Interviewer: How does a nanobody grip a helical surface where greasy side chains lie among charged and polar ones? The target is the flagellar secretion chaperone FliS from Ligilactobacillus.

Target sequence: MVYGYGPKAGKADYLKTQVLSASPAKLTSMLFDGAIKSIKLAQIAIEQHEIEKAHNNIMNAENIIYELANSVDTKVEGELPGQLLSLYDFMNSQLQEANIKKDKQKLDRVLDMLTTLSNSWKKIAE

Starting nanobody: AVQLQASGGGFVQPGGSLRLSCAASGFTFSKYGMGWFRQAPGKEREFVSYILPLFSVIYYEDSVKGRFTISRDNSKNTVYLQMNSLRAEDTATYYCAALKGGKPSENEGDYDYWGQGTQVTVSS

Structure prediction before any mutation:
């Protein structure tokens, strides 16, 4: 039985949080926010033709998503761990390509995905 | 047997709306992302939108973003495409497709299963 929730709803929320990250819930939320901020800063840097700043911020977002991927508990049964790892891998592949091309649209697509995932996670973690 | 049954196409005036549905059977729907593609006569099939099984994370082709909304209902094994502000260039056969796993793809060759399509015609 998990704290702060009814047994059925609290257990389901706890299991989803555990699948998304083996790390404390607060750390996972900070990682999502950090990646989102870095991508936004990279987009601004691209607009201002600050290529090194854009590169550094994209690399930081990739490193954060790598940390999110490393936090996934692959021992949890079901399809969620594999689906989440595949999504993080896709996001990093897209960031790598966006960095090469300085492609703001591709950054925006990753930003949308991260924002949706972060919001869904926050609802489950509450 | 796997089936993807697309429906909801029709004739509509520019600026109008249509809602497409794609009912799936024969596979575990929750393991699959769902995509919509379209093909106009004489053109290659092009990506429209994709919705992941995980938390309804969504991915749109740029030209439809803001006008089209993809959604899914796992309890009904169905994916939807709400198309608003339709234009003549949206005229095409719309196909739904299923891709196992948690990542989108714009490449039609990556998809495991395909529907037969539904015709959308936007004209005065």
């Amino acid at each position: 039985m998990v704290y702060g929730y009814g047994p059925k709803a609290g257990k389901a929320d706890y299991l989803k949080t555990q699948v998304l990250s083996a790390s404390p819930a607060k750390l996972t939320s900070m990682l999502f926010d950090g990646a989102i901020k870095s991508i936004k800063l990279a987009q601004i840097a691209i607009e201002q033709h600050e290529i090194e700043k854009a590169h550094n911020n994209i690399m930081n977002a990739e490193n954060i998503i790598y940390e999110l991927a490393n936090s996934v508990d692959t021992k949890v049964e079901g399809e969620l761990p594999g689906q989440l790892l595949s999504l993080y891998d896709f996001m990093n592949s897209q960031l790598q390509e966006a960095n090469i091309k300085k492609d703001k649209q591709k950054l925006d697509r990753v930003l949308d995905m991260l924002t949706t995932l972060s919001n869904s996670w926050k609802k489950i973690a509450e | 047997a796997v089936q993807l049954q697309a429906s909801g196409g029709g004739f509509v005036q520019p600026g109008g709306s249509l809602r497409l549905s794609c009912a799936a059977s024969g596979f575990t729907f929750s393991k699959y992302g769902m995509g919509w593609f379209r093909q106009a006569p004489g053109k290659e099939r092009e990506f429209v939108s994709y919705i992941l099984p995980l938390f309804s994370v969504i991915y749109y082709e740029d030209s439809v973003k803001g006008r089209f909304t993809i959604s899914r209902d796992n309890s009904k094994n169905t994916v939807y495409l709400q198309m608003n502000s339709l234009r003549a260039e949206d005229t095409a056969t719309y196909y739904c497709a299923a891709l196992k796993g948690g990542k989108p793809s714009e490449n039609e060759g990556d998809y495991d299963y395909w529907g037969q399509g539904t015709q959308v015609t936007v004209s005065s």

Designer: It has to bury the greasy groups while leaving the polar ones a partner or access to water. Every structure and binding effect here is computed, not measured. Numbering runs sequentially along each chain, not by an antibody scheme.

Interviewer: Is the binder combination K31S, I58T and K103S neutral for binding?

Designer: No, it's predicted to be beneficial, and this mutant becomes the incumbent. In CDR3, Ser103 keeps lysine's contact with target Phe90 and adds hydrogen bonds to target Ser86. In CDR1, Ser31 hydrogen-bonds to target Glu79, where lysine simply rested. Binder position 58 only grazes target Met113 either way. The new bonds plausibly help, but no substitution can take sole credit.

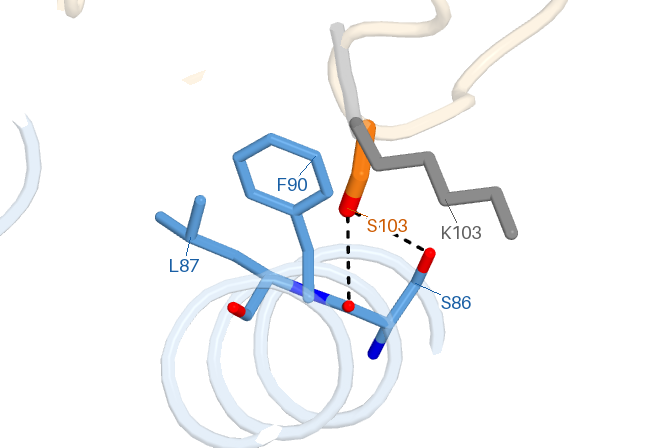
K103S beside target Ser86, Leu87 and Phe90, with the old side chain gray, the new one orange and target residues blue. Here and below, any dashes link polar atoms that lie close in one sampled model; only those that persist from model to model count as bonds in the text.

Interviewer: Would L54V, V57I and Y59K make it bind any differently?

Designer: Yes, far more weakly, by prediction. In the incumbent's CDR2, Leu54 lies against target Leu80 and Leu84, Val57 against target Met113 and Leu117, and Tyr59 hydrogen-bonds to target Gln94 and Arg109. The mutant has no reliable placement, so poor fit or repulsion from that arginine is conjecture.

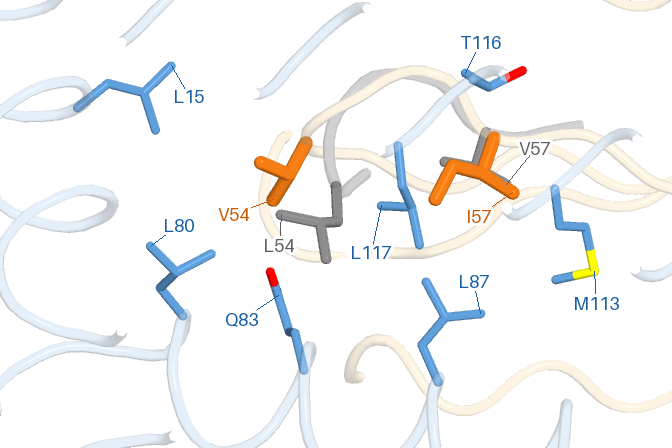
L54V and V57I overlaid on the incumbent's pose, near target Leu80, Leu87, Met113 and Leu117.

Interviewer: Does S103G make the association less stable?

Designer: Yes, the modelled association is less stable. Glycine's backbone still hydrogen-bonds to target Ser86, but the serine hydroxyl and the contact with target Phe90 are gone, suggesting that this small side chain contributes.

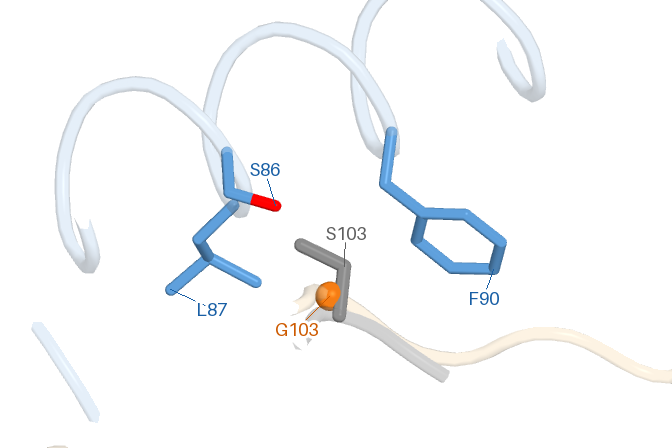
S103G beside target Ser86, Leu87 and Phe90.

Interviewer: What happens with S31Q, F55W and S103L?

Designer: Predicted binding deteriorates sharply, with no convincing bound arrangement. Binder Phe55 normally nestles among target Leu117, Trp121 and Ile124. Tryptophan may be too large there, but both serines' hydrogen bonds are also at stake.

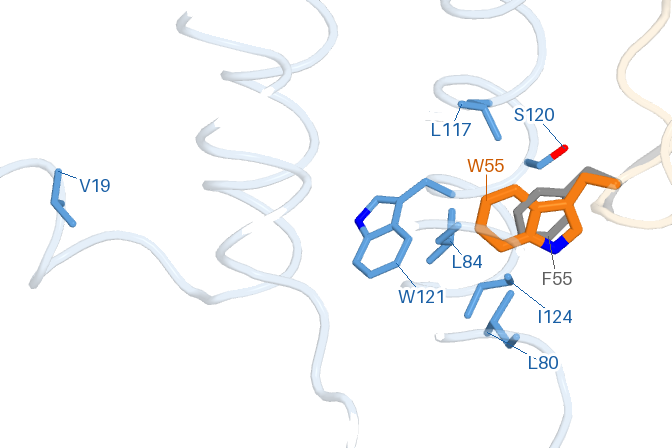
F55W among target Leu117, Ser120, Trp121 and Ile124.

Interviewer: Describe how the L54D, S103G and P104T mutant binds.

Designer: Far more weakly than the incumbent in the prediction, and its position is uncertain. Aspartate would put a charge against target leucines, while binder Pro104 gives up the ring that meets target Phe90 and Met113. Either could compound the cost of S103G.

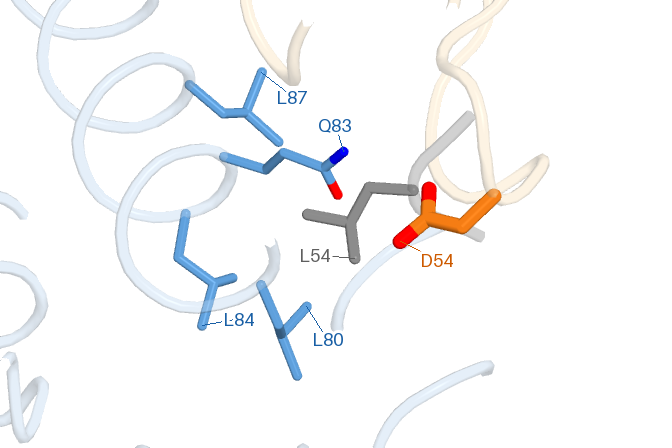
L54D overlaid on the incumbent's pose, near target Leu80, Gln83, Leu84 and Leu87.

Interviewer: Are P53I, Y59F and S103T neutral together?

Designer: No, they're predicted to be very detrimental, leaving no dependable pose. Phenylalanine lacks the hydroxyl that binder Tyr59 offers target Gln94 and Arg109. Binder Pro53 only brushes target Gln83 but may shape its loop, and threonine adds a branch near target Ser86. These effects can't be separated.

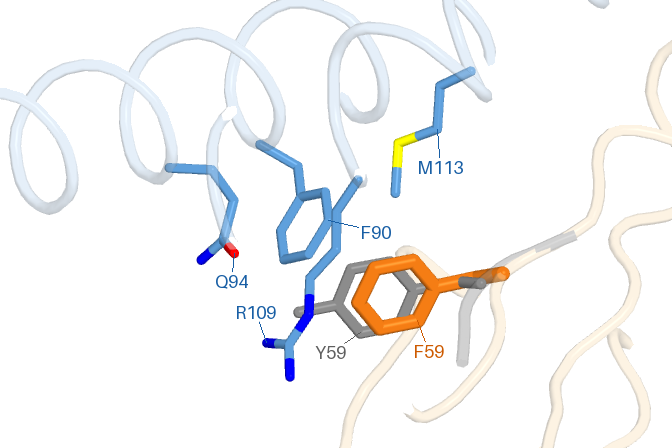
Y59F beside target Phe90, Gln94, Arg109 and Met113.

Interviewer: Would V57D alone change binding?

Designer: Yes, it's expected to bind far more weakly, with no clear docking position. Valine sits against target Met113, Thr116 and Leu117. Stripping water from a carboxylate to fit that mostly nonpolar patch is probably too costly.

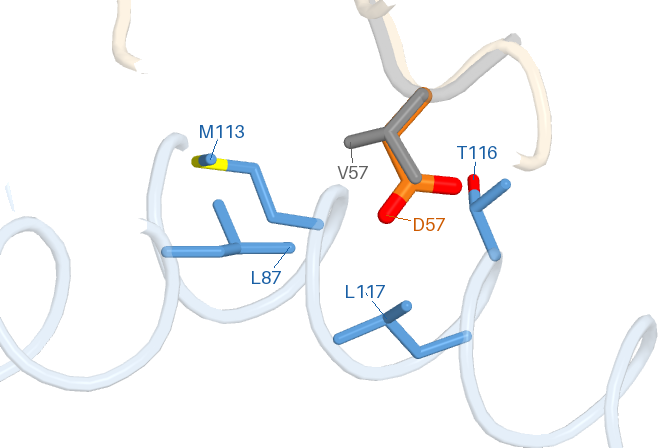
V57D overlaid on the incumbent's pose, near target Met113, Thr116 and Leu117.

Interviewer: Does V57F destabilize the association?

Designer: Yes, computed stability falls greatly, and again no trustworthy pose emerges. Phenylalanine keeps valine's nonpolar character but is much larger, so I infer that this patch limits size as well as charge.

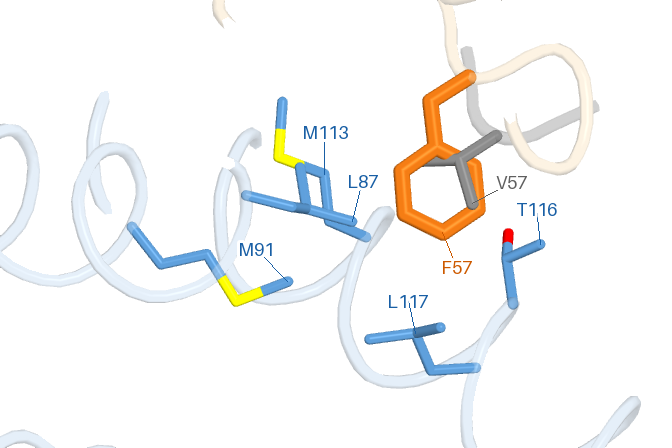
V57F among target Leu87, Met91, Met113 and Leu117.

Interviewer: What happens when the binder carries L54G, G101S and S103G?

Designer: Binding is predicted to deteriorate badly, and the placement is unresolved. Binder Gly101 hardly meets the target, whereas the new glycines remove side chains that touch target Leu80, Leu84 and Phe90. Lost packing and looser loops are plausible causes.

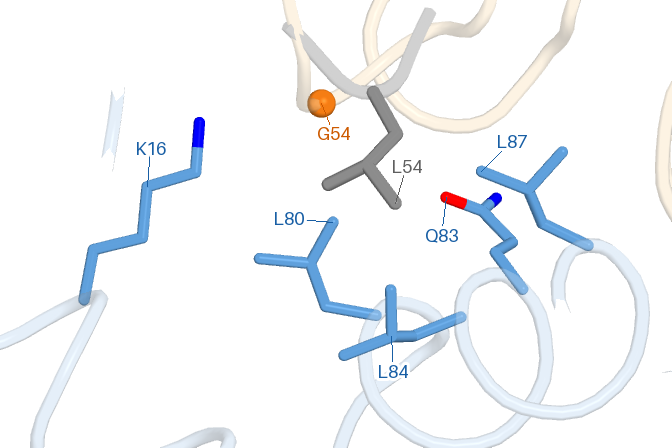
L54G near target Leu80, Gln83, Leu84 and Leu87.

Interviewer: How does the S31K, E106D and G109E mutant compare?

Designer: It binds more weakly in the model. Lys31 gains a salt bridge to target Glu79, but Asp106 loses glutamate's bridge to target Arg109, and binder Ser103 drops a hydrogen bond to target Ser86. Binder position 109 makes no lasting contact either way. The gain apparently doesn't cover the losses.

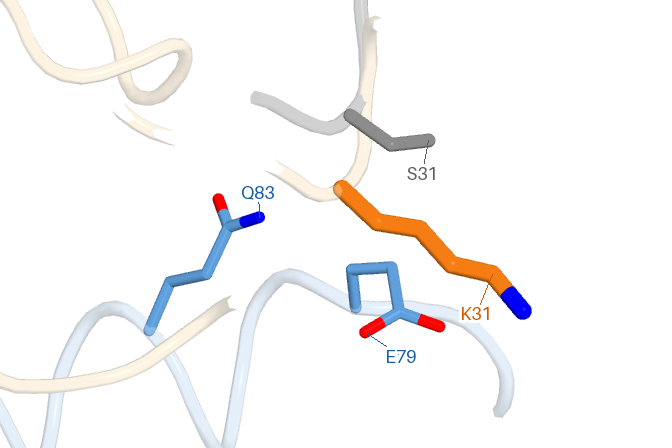
S31K beside target Glu79 and Gln83.

Interviewer: Is the set V57T, Y59T and S103L neutral?

Designer: No, it's computed to be highly detrimental, without a credible complex. Thr57 would bring a hydroxyl into valine's nonpolar patch, Thr59 lacks tyrosine's reach, and Leu103 has no hydroxyl for target Ser86. Any of these might contribute.

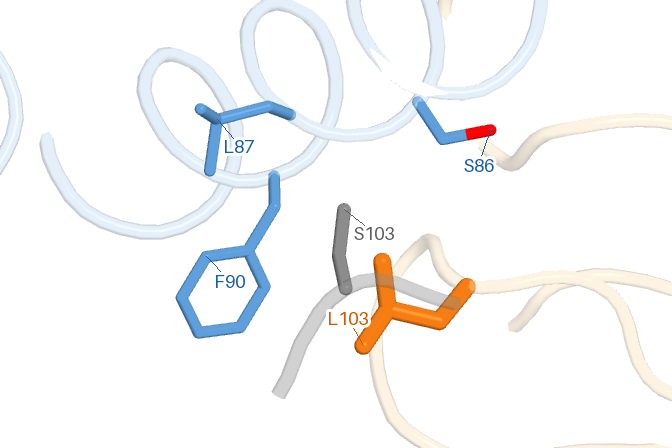
S103L beside target Ser86, Leu87 and Phe90.

Interviewer: Would Y59T, G102P and S103A alter binding?

Designer: Yes, predicted binding is far weaker, and the geometry is uncertain. The binder loses the tyrosine ring lying across target Phe90, Arg109 and Met113, along with its Ser103 hydroxyl. Binder Gly102 has no consistent contact, though proline could distort the loop.

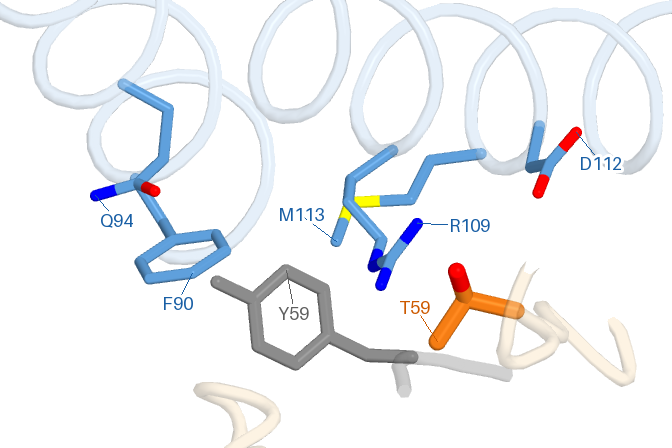
Y59T near target Phe90, Gln94, Arg109 and Met113.

Interviewer: Does E106D by itself make the association less stable?

Designer: Yes, according to the prediction. The salt bridge to target Arg109 disappears. Aspartate has the same charge but is one methylene shorter, so reach seems to matter.

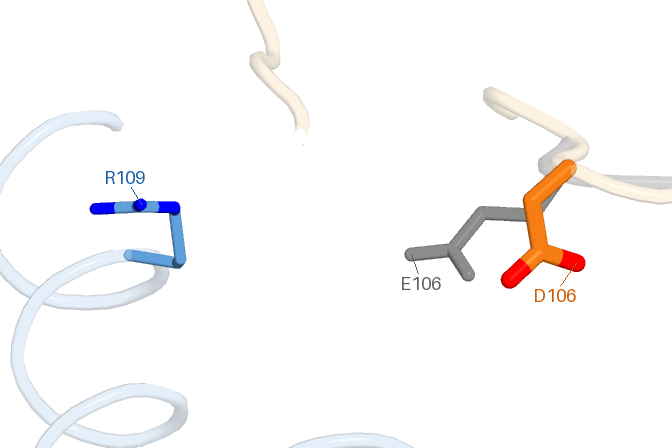
E106D with target Arg109.

Interviewer: What happens to binding with L52A?

Designer: Predicted binding improves greatly, and this becomes the incumbent. Alanine nearly gives up leucine's contact with target Leu87, but binder Leu54 and Val57 now close onto that residue, and binder Pro53 settles against target Gln83. Binder Ser103 loses its bond to the backbone of target Ser86. The larger leucine may have been holding its neighbours off the helix.

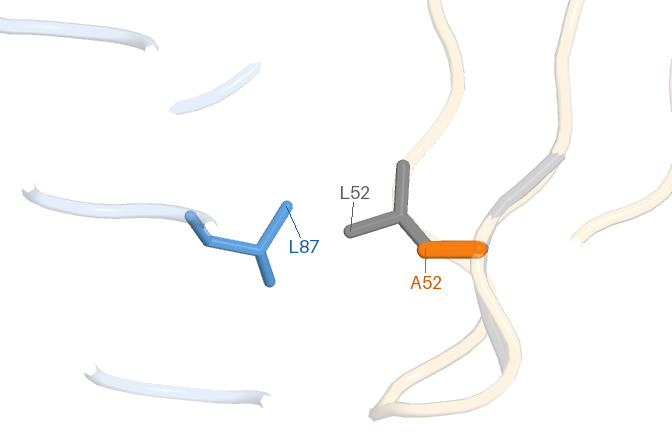
L52A beside target Leu87.

Interviewer: Describe binding with P53L, S103T and P104V.

Designer: It's modelled as far weaker than the new incumbent's, with no settled pose. Binder Pro53 meets target Gln83, while binder Ser103 and Pro104 both lean on target Phe90. Replacing them could disturb both packing and loop shape.

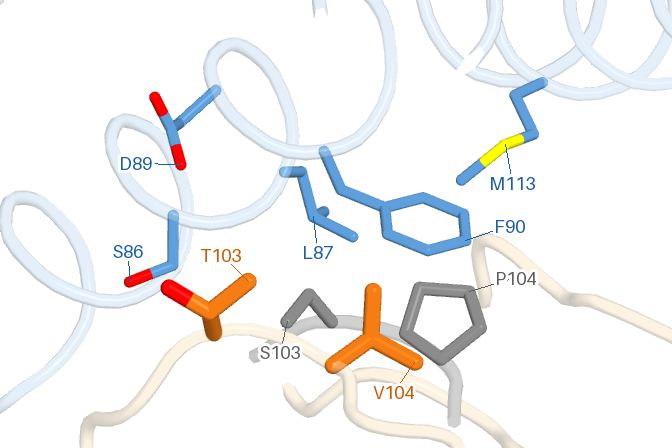
P104V and S103T near target Ser86, Phe90 and Met113.

Interviewer: Are F55Y, T58D and P104V neutral together?

Designer: No, they're predicted to be strongly detrimental, and the binder can't be placed reliably. Tyrosine would add a hydroxyl near target Leu117 and Ile124, aspartate a charge near target Met113, and valine replaces the proline against target Phe90. The responsible substitution is unclear.

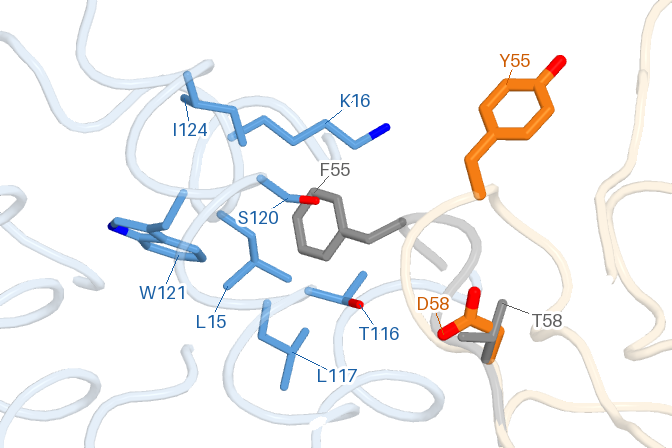
F55Y and T58D overlaid on the incumbent's pose, with target Leu117, Ser120, Trp121 and Ile124.

Interviewer: Would G101R make it bind any differently?

Designer: Yes, more strongly in the prediction, so it's kept. Glycine makes no steady contact, and arginine only skims target Ser86. Elsewhere, binder Leu54 gains contact with target Leu80, and binder Ser103 with target Leu87. The benefit may be indirect, since arginine's own contacts don't explain it.

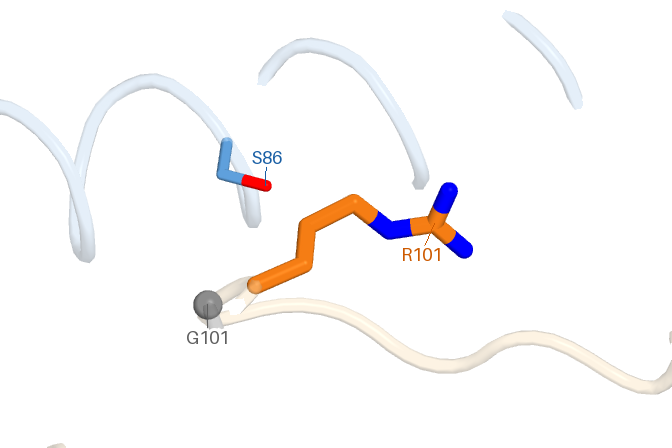
G101R beside target Ser86.

Interviewer: Which design is best overall?

Designer: The one carrying K31S, L52A, I58T, G101R and K103S. It's predicted to bind far better than the start, with a confidently modelled interface.

Final sequence: AVQLQASGGGFVQPGGSLRLSCAASGFTFSSYGMGWFRQAPGKEREFVSYIAPLFSVTYYEDSVKGRFTISRDNSKNTVYLQMNSLRAEDTATYYCAALKRGSPSENEGDYDYWGQGTQVTVSS

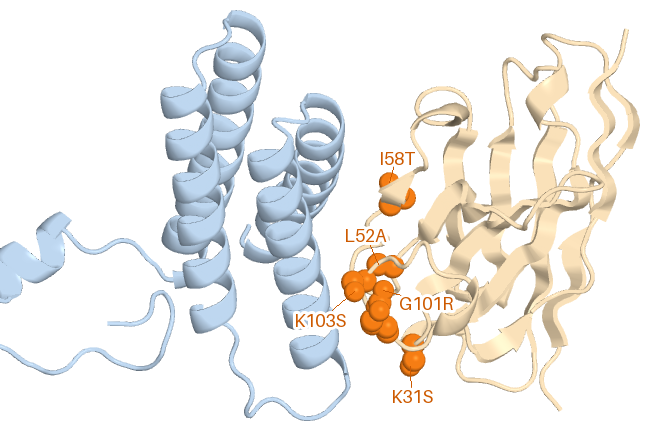
The whole final complex, with the target pale blue, the binder pale orange and side chains that differ from the start as orange spheres.

Interviewer: What does this target want from a binder?

Designer: The predictions favor a closely fitted nonpolar centre from CDR2: Leu54 against target Leu80, Leu84 and Leu87, Phe55 against target Leu117 and Ile124, and compact Val57 against target Met113, with a small residue at binder position 52. Binder Tyr59, Ser103 and Pro104 cover target Phe90.

Around that centre, they favor polar groups that reach their partners. Binder Ser31 and Lys100 meet target Glu79, and binder Ser103 meets target Ser86. Binder Tyr59, Asp62 and Glu106 engage target Arg109, while binder Lys65 pairs with target Asp108 and Asp112. Arginine is preferred to glycine at binder position 101.

On the binder, they disfavor aspartate or a bulky ring at 57, glycine at 103 and a shorter acid at 106. Replacing its Pro53, Leu54, Phe55, Tyr59 or Pro104 also looks risky, though that evidence comes only from combined substitutions.